# A nanobody against a Halobacteriales transcriptional regulator

A tyrosine on a short loop, set between helices rich in aspartate and glutamate, is the landmark of this site. The target is a transcriptional regulator from Halobacteriales, possibly just one domain of it. All structures here are computed, as is every verdict on whether binding rises, falls or holds.

Target sequence: MIDGVEEEVDMLDRHLEVLQMVVNNEPIGIVKMSNELGYDHHEIRYSLRILEEENLIEPTQQGAITTDETEAFIENWDEQIDDVRTRLTAMKIGE

Starting nanobody: QVQLQESGGGLVQPGGSLRLSCAASGTDYGYPRMGWYRQAPGKERELVASISYSGDARYAESVEGRFTISRDNVKNTLYLQMNSLKPEDTAMYYCRDFRSQSWGQGTQVTVSS

Numbering runs sequentially along each chain and follows no antibody scheme. Every substitution is in the binder, and each mutant is compared with its parent, the best design up to that point.

## 1. Arg33 to Trp

What happens to binding when the binder carries Arg33 to Trp in CDR1?

Prediction: Binding probably deteriorates sharply. Arg33 forms a salt bridge with the target's Glu17, hydrogen bonds to its Leu37 backbone, and both hydrogen bonds to and rests against its Tyr39. A bulky, neutral indole is unlikely to reproduce that network, and the mutant cannot be placed reliably on the target.

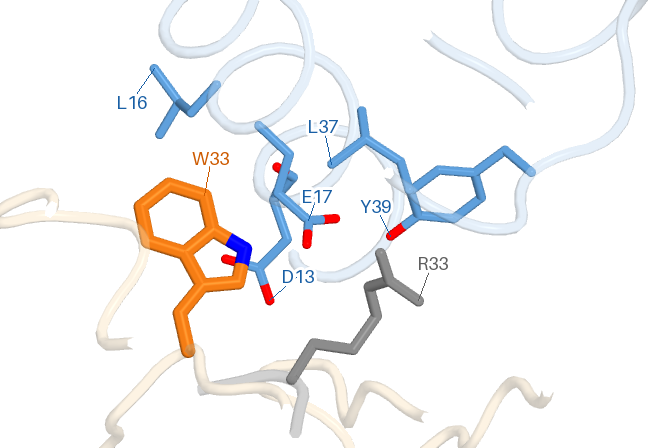
Arg33 (gray) to Trp (orange), with target residues including Glu17, Leu37 and Tyr39 in blue. Each close-up shows one of several predicted models, with close polar atoms joined by dashes; a bond that most other predictions lack is treated as absent in the text.

## 2. Phe98 to Arg

True or false: Phe98 to Arg in CDR3 would cost the binder some binding.

Prediction: True, binding is lost. Phe98 lies against the target's Glu17 and Leu37. Arg keeps the Leu37 contact and adds a salt bridge to Glu17 and a hydrogen bond to the Leu37 backbone. The binder's Arg33 loses its own bond to that backbone, so the two arginines may be competing.

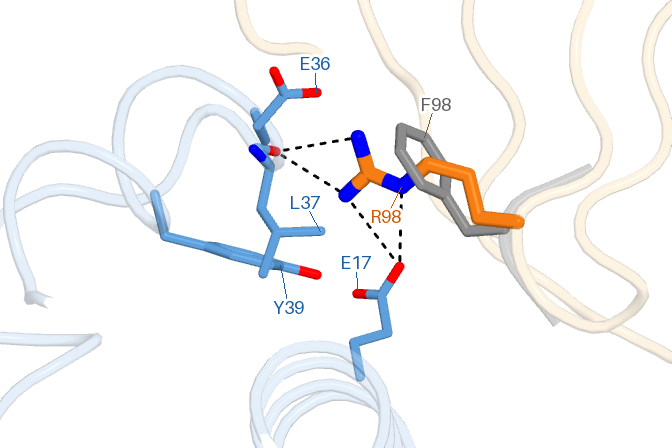
Phe98 to Arg, near the target's Glu17 and Leu37.

## 3. Tyr53 to Lys

Does the mutant with Tyr53 to Lys in CDR2 bind less well than the parent?

Prediction: Yes, less well. Tyr53 only grazes the target's Asp10, and Lys finds no lasting partner despite its complementary charge. The binder's Arg96 even gains a salt bridge with the target's Glu36, so the contacts do not explain the decline.

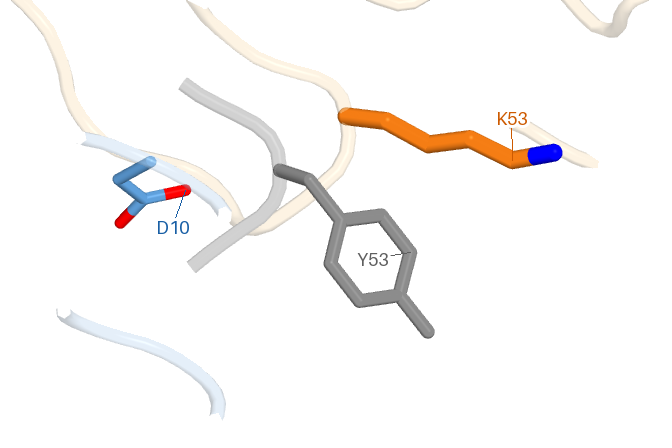
Tyr53 to Lys, near the target's Asp10.

## 4. Arg58 to Lys

Claim: Arg58 to Lys in CDR2 makes a better binder. Agree or disagree?

Prediction: Disagree; it binds worse. Both residues form a salt bridge with the target's Glu43, so charge cannot be the whole story. Arginine's longer reach and flat guanidinium group may suit this spot better.

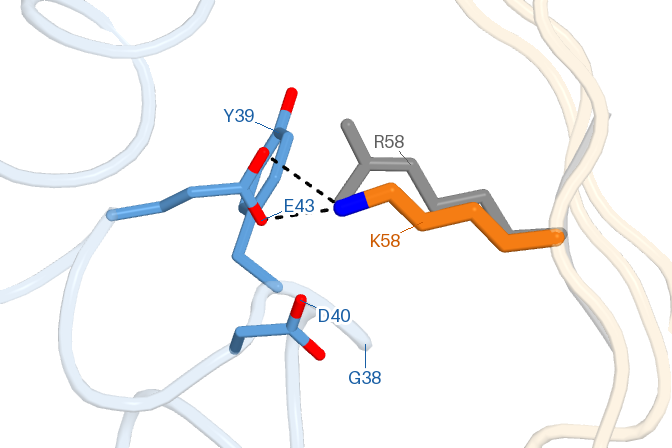
Arg58 to Lys, near the target's Tyr39, Asp40 and Glu43.

## 5. Phe98 to Trp

In short, what is the expected effect of Phe98 to Trp?

Prediction: It is expected to diminish binding greatly. Trp keeps the contact with the target's Glu17 but leaves Leu37 for Leu16, Gln20 and a hydrogen bond to Asp13. Although CDR1 gains contacts, the binder's Arg33 loses both its salt bridge and its bond to the Leu37 backbone. As with Arg98, the larger side chain seems to disturb Arg33.

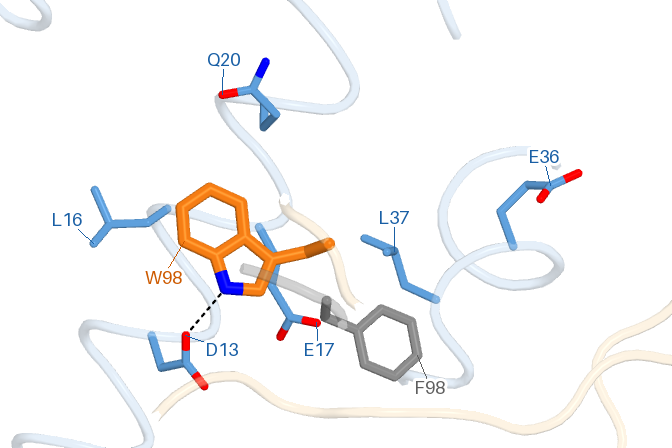
Phe98 to Trp, with the target's Asp13, Leu16, Glu17, Gln20 and Leu37.

## 6. Arg33 to Lys

Can you tell whether Arg33 to Lys improves affinity?

Prediction: No, affinity drops steeply. Lys preserves the salt bridge to the target's Glu17, the bond to the Leu37 backbone and the packing against Tyr39, but not the hydrogen bond to Tyr39. A single amino group apparently cannot serve as many partners as a guanidinium can.

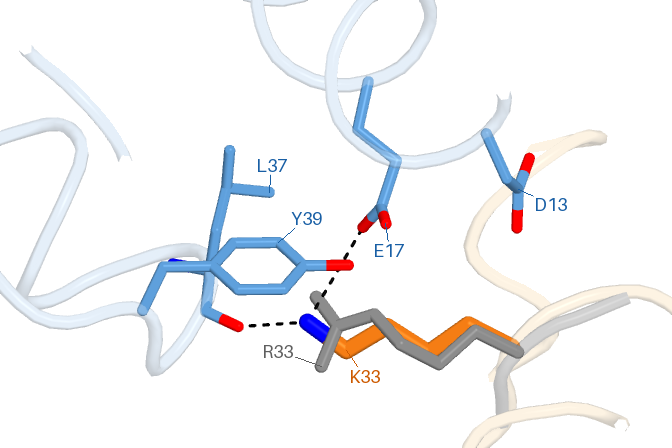
Arg33 to Lys, with the target's Glu17, Leu37 and Tyr39.

## 7. Arg33 to Phe, Ser52 to His, Arg58 to Ile

What happens to binding with Arg33 to Phe, Ser52 to His and Arg58 to Ile together?

Prediction: Binding probably deteriorates badly. No trustworthy complex emerges. The substitutions remove the binder's salt bridges to the target's Glu17 and Glu43, along with the CDR2 serine that hydrogen bonds to its Asp10. Their separate shares are unknown.

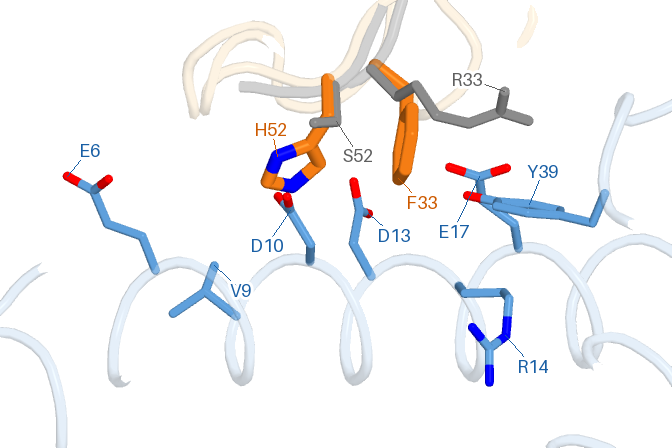
Arg33 to Phe and Ser52 to His, laid onto the parent's pose near the target's Asp10, Glu17 and Tyr39.

## 8. Ser52 to Lys, Arg58 to Ile, Phe98 to Asn

True or false: combining Ser52 to Lys, Arg58 to Ile and Phe98 to Asn would cost binding.

Prediction: True, much binding is lost. The binder's position becomes uncertain even with Arg33 present. Ile cannot pair with the target's Glu43, Asn offers its Leu37 little nonpolar surface, and Lys is far longer than the serine beside its Asp10. Any of these could contribute.

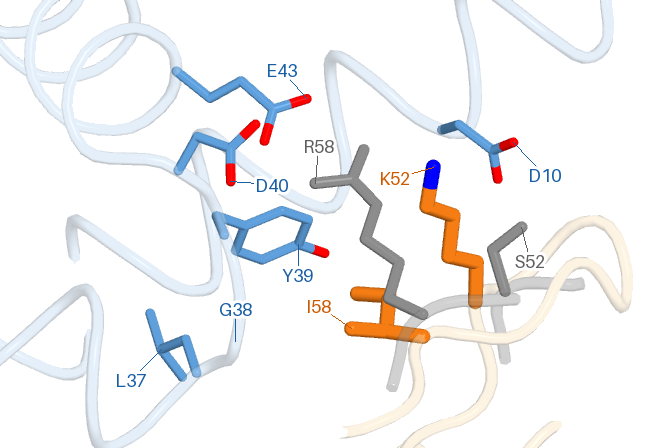
Arg58 to Ile and Ser52 to Lys, near the target's Asp10, Tyr39 and Glu43.

## 9. Arg33 to Val, Arg99 to Tyr, Gln101 to His

Does the mutant with Arg33 to Val, Arg99 to Tyr and Gln101 to His bind less well than the parent?

Prediction: Yes, far less well. In the parent's CDR3, Arg99 forms a salt bridge with the target's Asp13 and Gln101 hydrogen bonds to its Asn24. With both replaced and Arg33 gone too, the model finds no dependable arrangement, and no single substitution can be blamed.

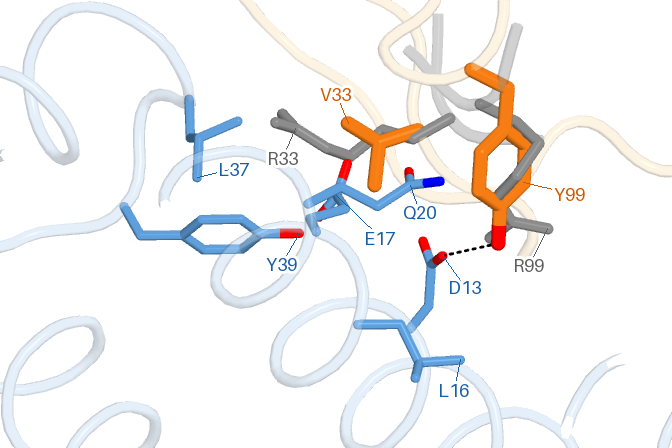
Arg99 to Tyr and Arg33 to Val, near the target's Asp13, Leu16, Glu17 and Tyr39.

## 10. Ala57 to Thr

Claim: Ala57 to Thr in CDR2 makes a better binder. Agree or disagree?

Prediction: Agree, it binds better. Neither residue holds a contact with the target. Nearby, however, the binder's Tyr53 now lies against the target's Val9 and bonds through its backbone to Asp10, while the binder's Ser54 meets the target's Glu6. The branched threonine may adjust the shape of the loop. This mutant becomes the parent.

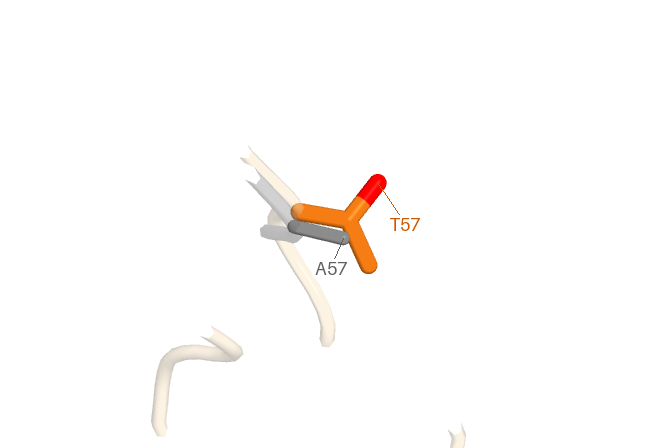
Ala57 to Thr, with no target residue close enough to be drawn.

## 11. Gly30 to Pro, Ser52 to Thr, Arg99 to Leu

Briefly, what is the expected effect of Gly30 to Pro, Ser52 to Thr and Arg99 to Leu together?

Prediction: They are expected to have essentially no effect. Position 30 in CDR1 stays clear of the target, and Thr52 gives up the hydrogen bond to its Asp10. Leu99 trades the Asp13 salt bridge for packing against Leu16 and Glu17. The binder's Arg58 gains a bond to the target's Gly38 backbone, but Tyr53 loses its contacts and Asp56 comes near the like-charged Asp10. Gains and losses seem to cancel, and the parent is kept.

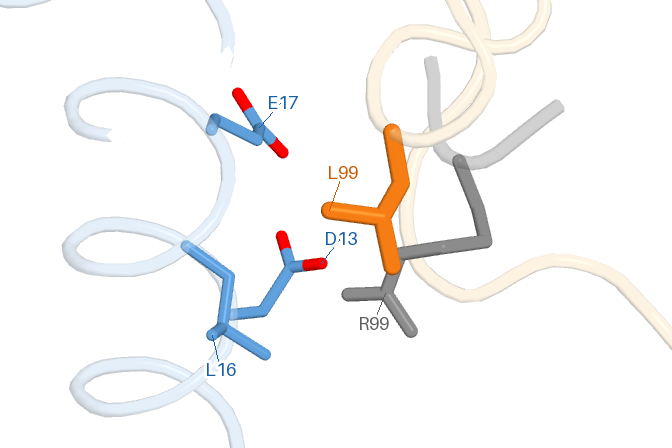
Arg99 to Leu, with the target's Asp13, Leu16 and Glu17.

## 12. Tyr53 to Asn, Ser54 to Lys, Arg96 to His

Would Tyr53 to Asn, Ser54 to Lys and Arg96 to His together improve affinity?

Prediction: No, affinity drops heavily. In the parent, Tyr53 and Ser54 between them engage the target's Glu6, Val9 and Asp10, while Arg96 in CDR3 just brushes its Glu36. The mutant has no convincing placement, so the cause cannot be narrowed down.

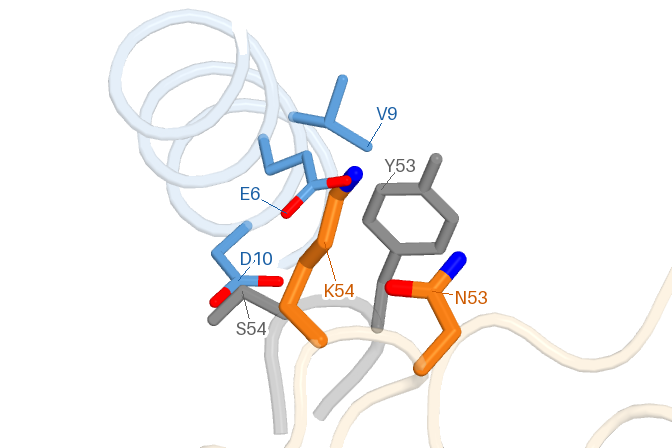
Ser54 to Lys and Tyr53 to Asn, laid onto the parent's pose beside the target's Glu6, Val9 and Asp10.

## 13. Arg99 to Leu

What happens to binding with Arg99 to Leu alone?

Prediction: Binding probably deteriorates markedly. Leu again swaps the salt bridge with the target's Asp13 for packing against Leu16 and Glu17. This time the binder's Arg33 loses its bond to the target's Leu37 backbone, and Ser52 and Tyr53 lose contacts with Asp10 and Glu6. Comparison with mutant 11 suggests that Leu99 depends on accompanying substitutions.

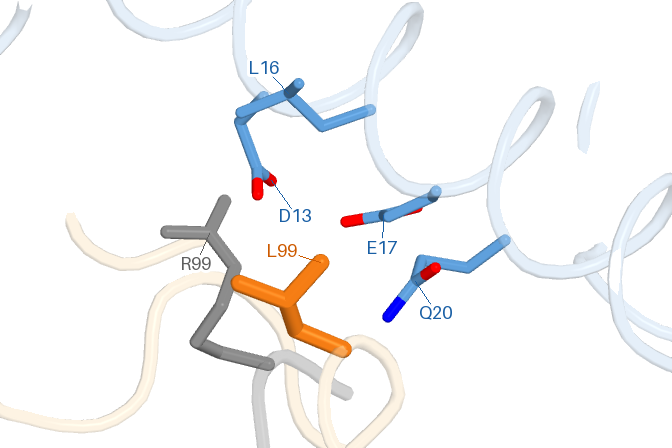
Arg99 to Leu, with the target's Asp13, Leu16, Glu17 and Gln20.

## 14. Arg33 to Tyr, Ser52 to Asn, Arg96 to Pro

True or false: Arg33 to Tyr, Ser52 to Asn and Arg96 to Pro together would cost binding.

Prediction: True, and the loss is large. The binder cannot be positioned with any certainty. Tyr lacks the charge that pairs with the target's Glu17, Asn replaces a partner of its Asp10, and Pro may distort the base of CDR3. These effects cannot be separated.

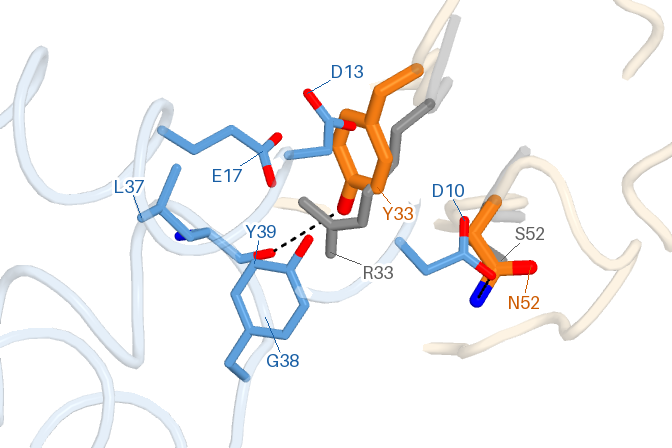
Arg33 to Tyr and Ser52 to Asn, near the target's Asp10, Glu17, Leu37 and Tyr39.

## 15. Ser52 to Thr, Phe98 to Met, Arg99 to Leu

Does the mutant with Ser52 to Thr, Phe98 to Met and Arg99 to Leu bind less well than the parent?

Prediction: No, it binds better. Flexible Met98 keeps the contact with the target's Leu37 while releasing Glu17, and Leu99 covers Leu16 and Glu17 in place of the Asp13 salt bridge. The binder's Arg58 and Gln101 gain bonds to the target's backbone at Gly38 and Glu17, respectively.

These gains apparently outweigh the costs: Thr52 only skims the target's Asp10, the binder's Asp56 approaches that same acid, and Tyr53 loses its contacts. The credit belongs to the combination, which becomes the parent.

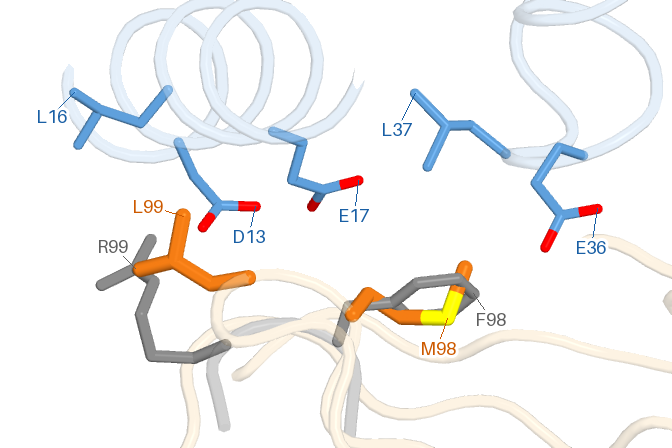
Arg99 to Leu and Phe98 to Met, with the target's Asp13, Leu16, Glu17 and Leu37.

## 16. Gly30 to Pro

Claim: Gly30 to Pro alone makes a better binder. Agree or disagree?

Prediction: Disagree; it is about equal. Neither residue engages the target, and CDR1 seems to tolerate the stiffer backbone without benefiting. The parent keeps Gly30.

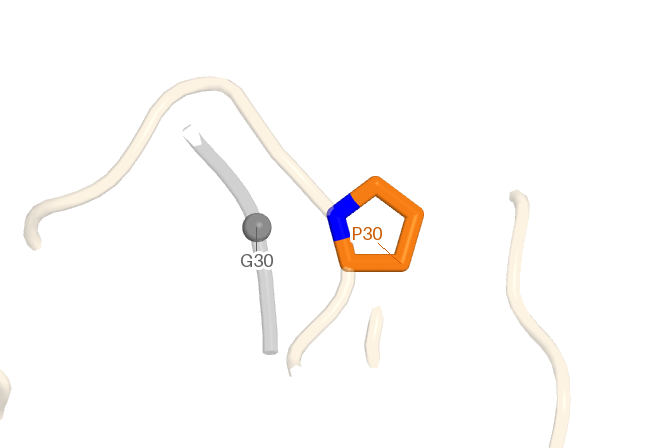
Gly30 to Pro, with no target residue within drawing range.

## 17. Arg33 to Gln

What is the expected effect of Arg33 to Gln?

Prediction: It is expected to diminish binding severely. Gln hydrogen bonds to the target's Glu17, Tyr39 and Leu37 backbone and still rests on Tyr39, but it cannot form a salt bridge. The binder's Gln101 also loses contacts with the target's Glu17 and Met21. Lys keeps the charge and Gln the hydrogen bonds, which suggests that this position needs both.

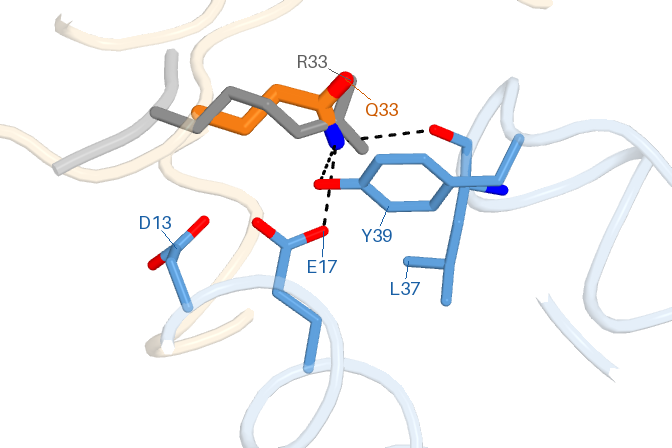
Arg33 to Gln, with the target's Asp13, Glu17, Leu37 and Tyr39.

## 18. Leu99 to Tyr

Can you say whether Leu99 to Tyr improves affinity?

Prediction: No, affinity drops a long way. Tyr still touches the target's Leu16 but loses Glu17, so the rigid ring may fit this helix surface less snugly. New contacts from the binder's Ser54 and Arg58 to the target's Asp10 and Tyr39 do not compensate.

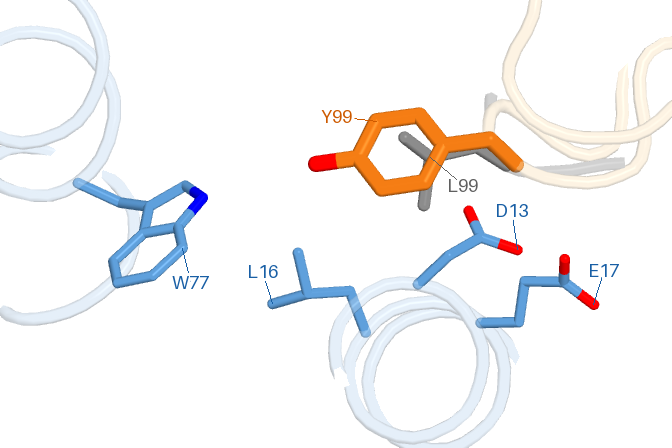
Leu99 to Tyr, with the target's Asp13, Leu16, Glu17 and Trp77.

## 19. Met34 to Leu

What happens to binding when the binder carries Met34 to Leu in CDR1?

Prediction: Binding probably improves. Neither residue makes a lasting target contact, but the binder's Arg58 now lies against the target's Tyr39. That contact also appears in mutant 18, so it is hardly a full explanation. Leu may improve the nanobody's internal packing beside Arg33. This substitution is kept.

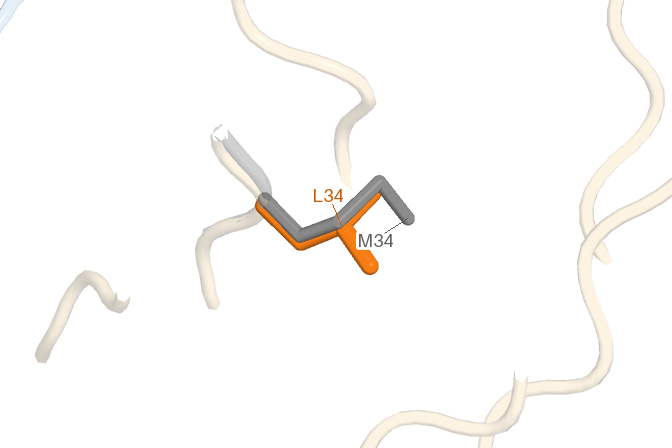
Met34 to Leu, with no target residue near enough to be shown.

## The resulting design

Mutant 19 is the best overall and is predicted to bind far better than the starting nanobody, with a confidently modelled interface. It carries Met34 to Leu, Ser52 to Thr, Ala57 to Thr, Phe98 to Met and Arg99 to Leu.

Final sequence: QVQLQESGGGLVQPGGSLRLSCAASGTDYGYPRLGWYRQAPGKERELVASITYSGDTRYAESVEGRFTISRDNVKNTLYLQMNSLKPEDTAMYYCRDMLSQSWGQGTQVTVSS

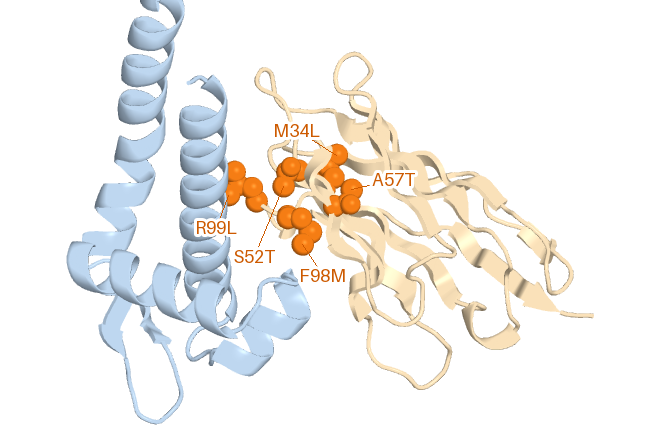
The whole final complex, with the target in pale blue, the binder in pale orange and the side chains that differ from the start as orange spheres.

## What this target wants

The predictions favor arginine at binder position 33, linking the target's Glu17, Leu37 backbone and Tyr39, and at position 58, linking its Gly38 backbone, Tyr39 and Glu43. Around these, the binder's Tyr37 and Arg96 hold the target's Glu36, and Gln101 meets its Gln20, Met21 and Asn24.

At positions 98 and 99, the predictions favor medium-sized nonpolar side chains, Met against the target's Leu37 and Leu against its Leu16 and Glu17, introduced together with Thr52. They also favor Leu34 and Thr57, which appear to act indirectly.

They disfavor replacing either key arginine, even with lysine, as well as Arg or Trp at 98, Tyr at 99, and Leu99 on its own. Acidic as this site is, added positive charge brings no predicted benefit at 53 or 98, so a basic side chain appears to help only where its shape also fits.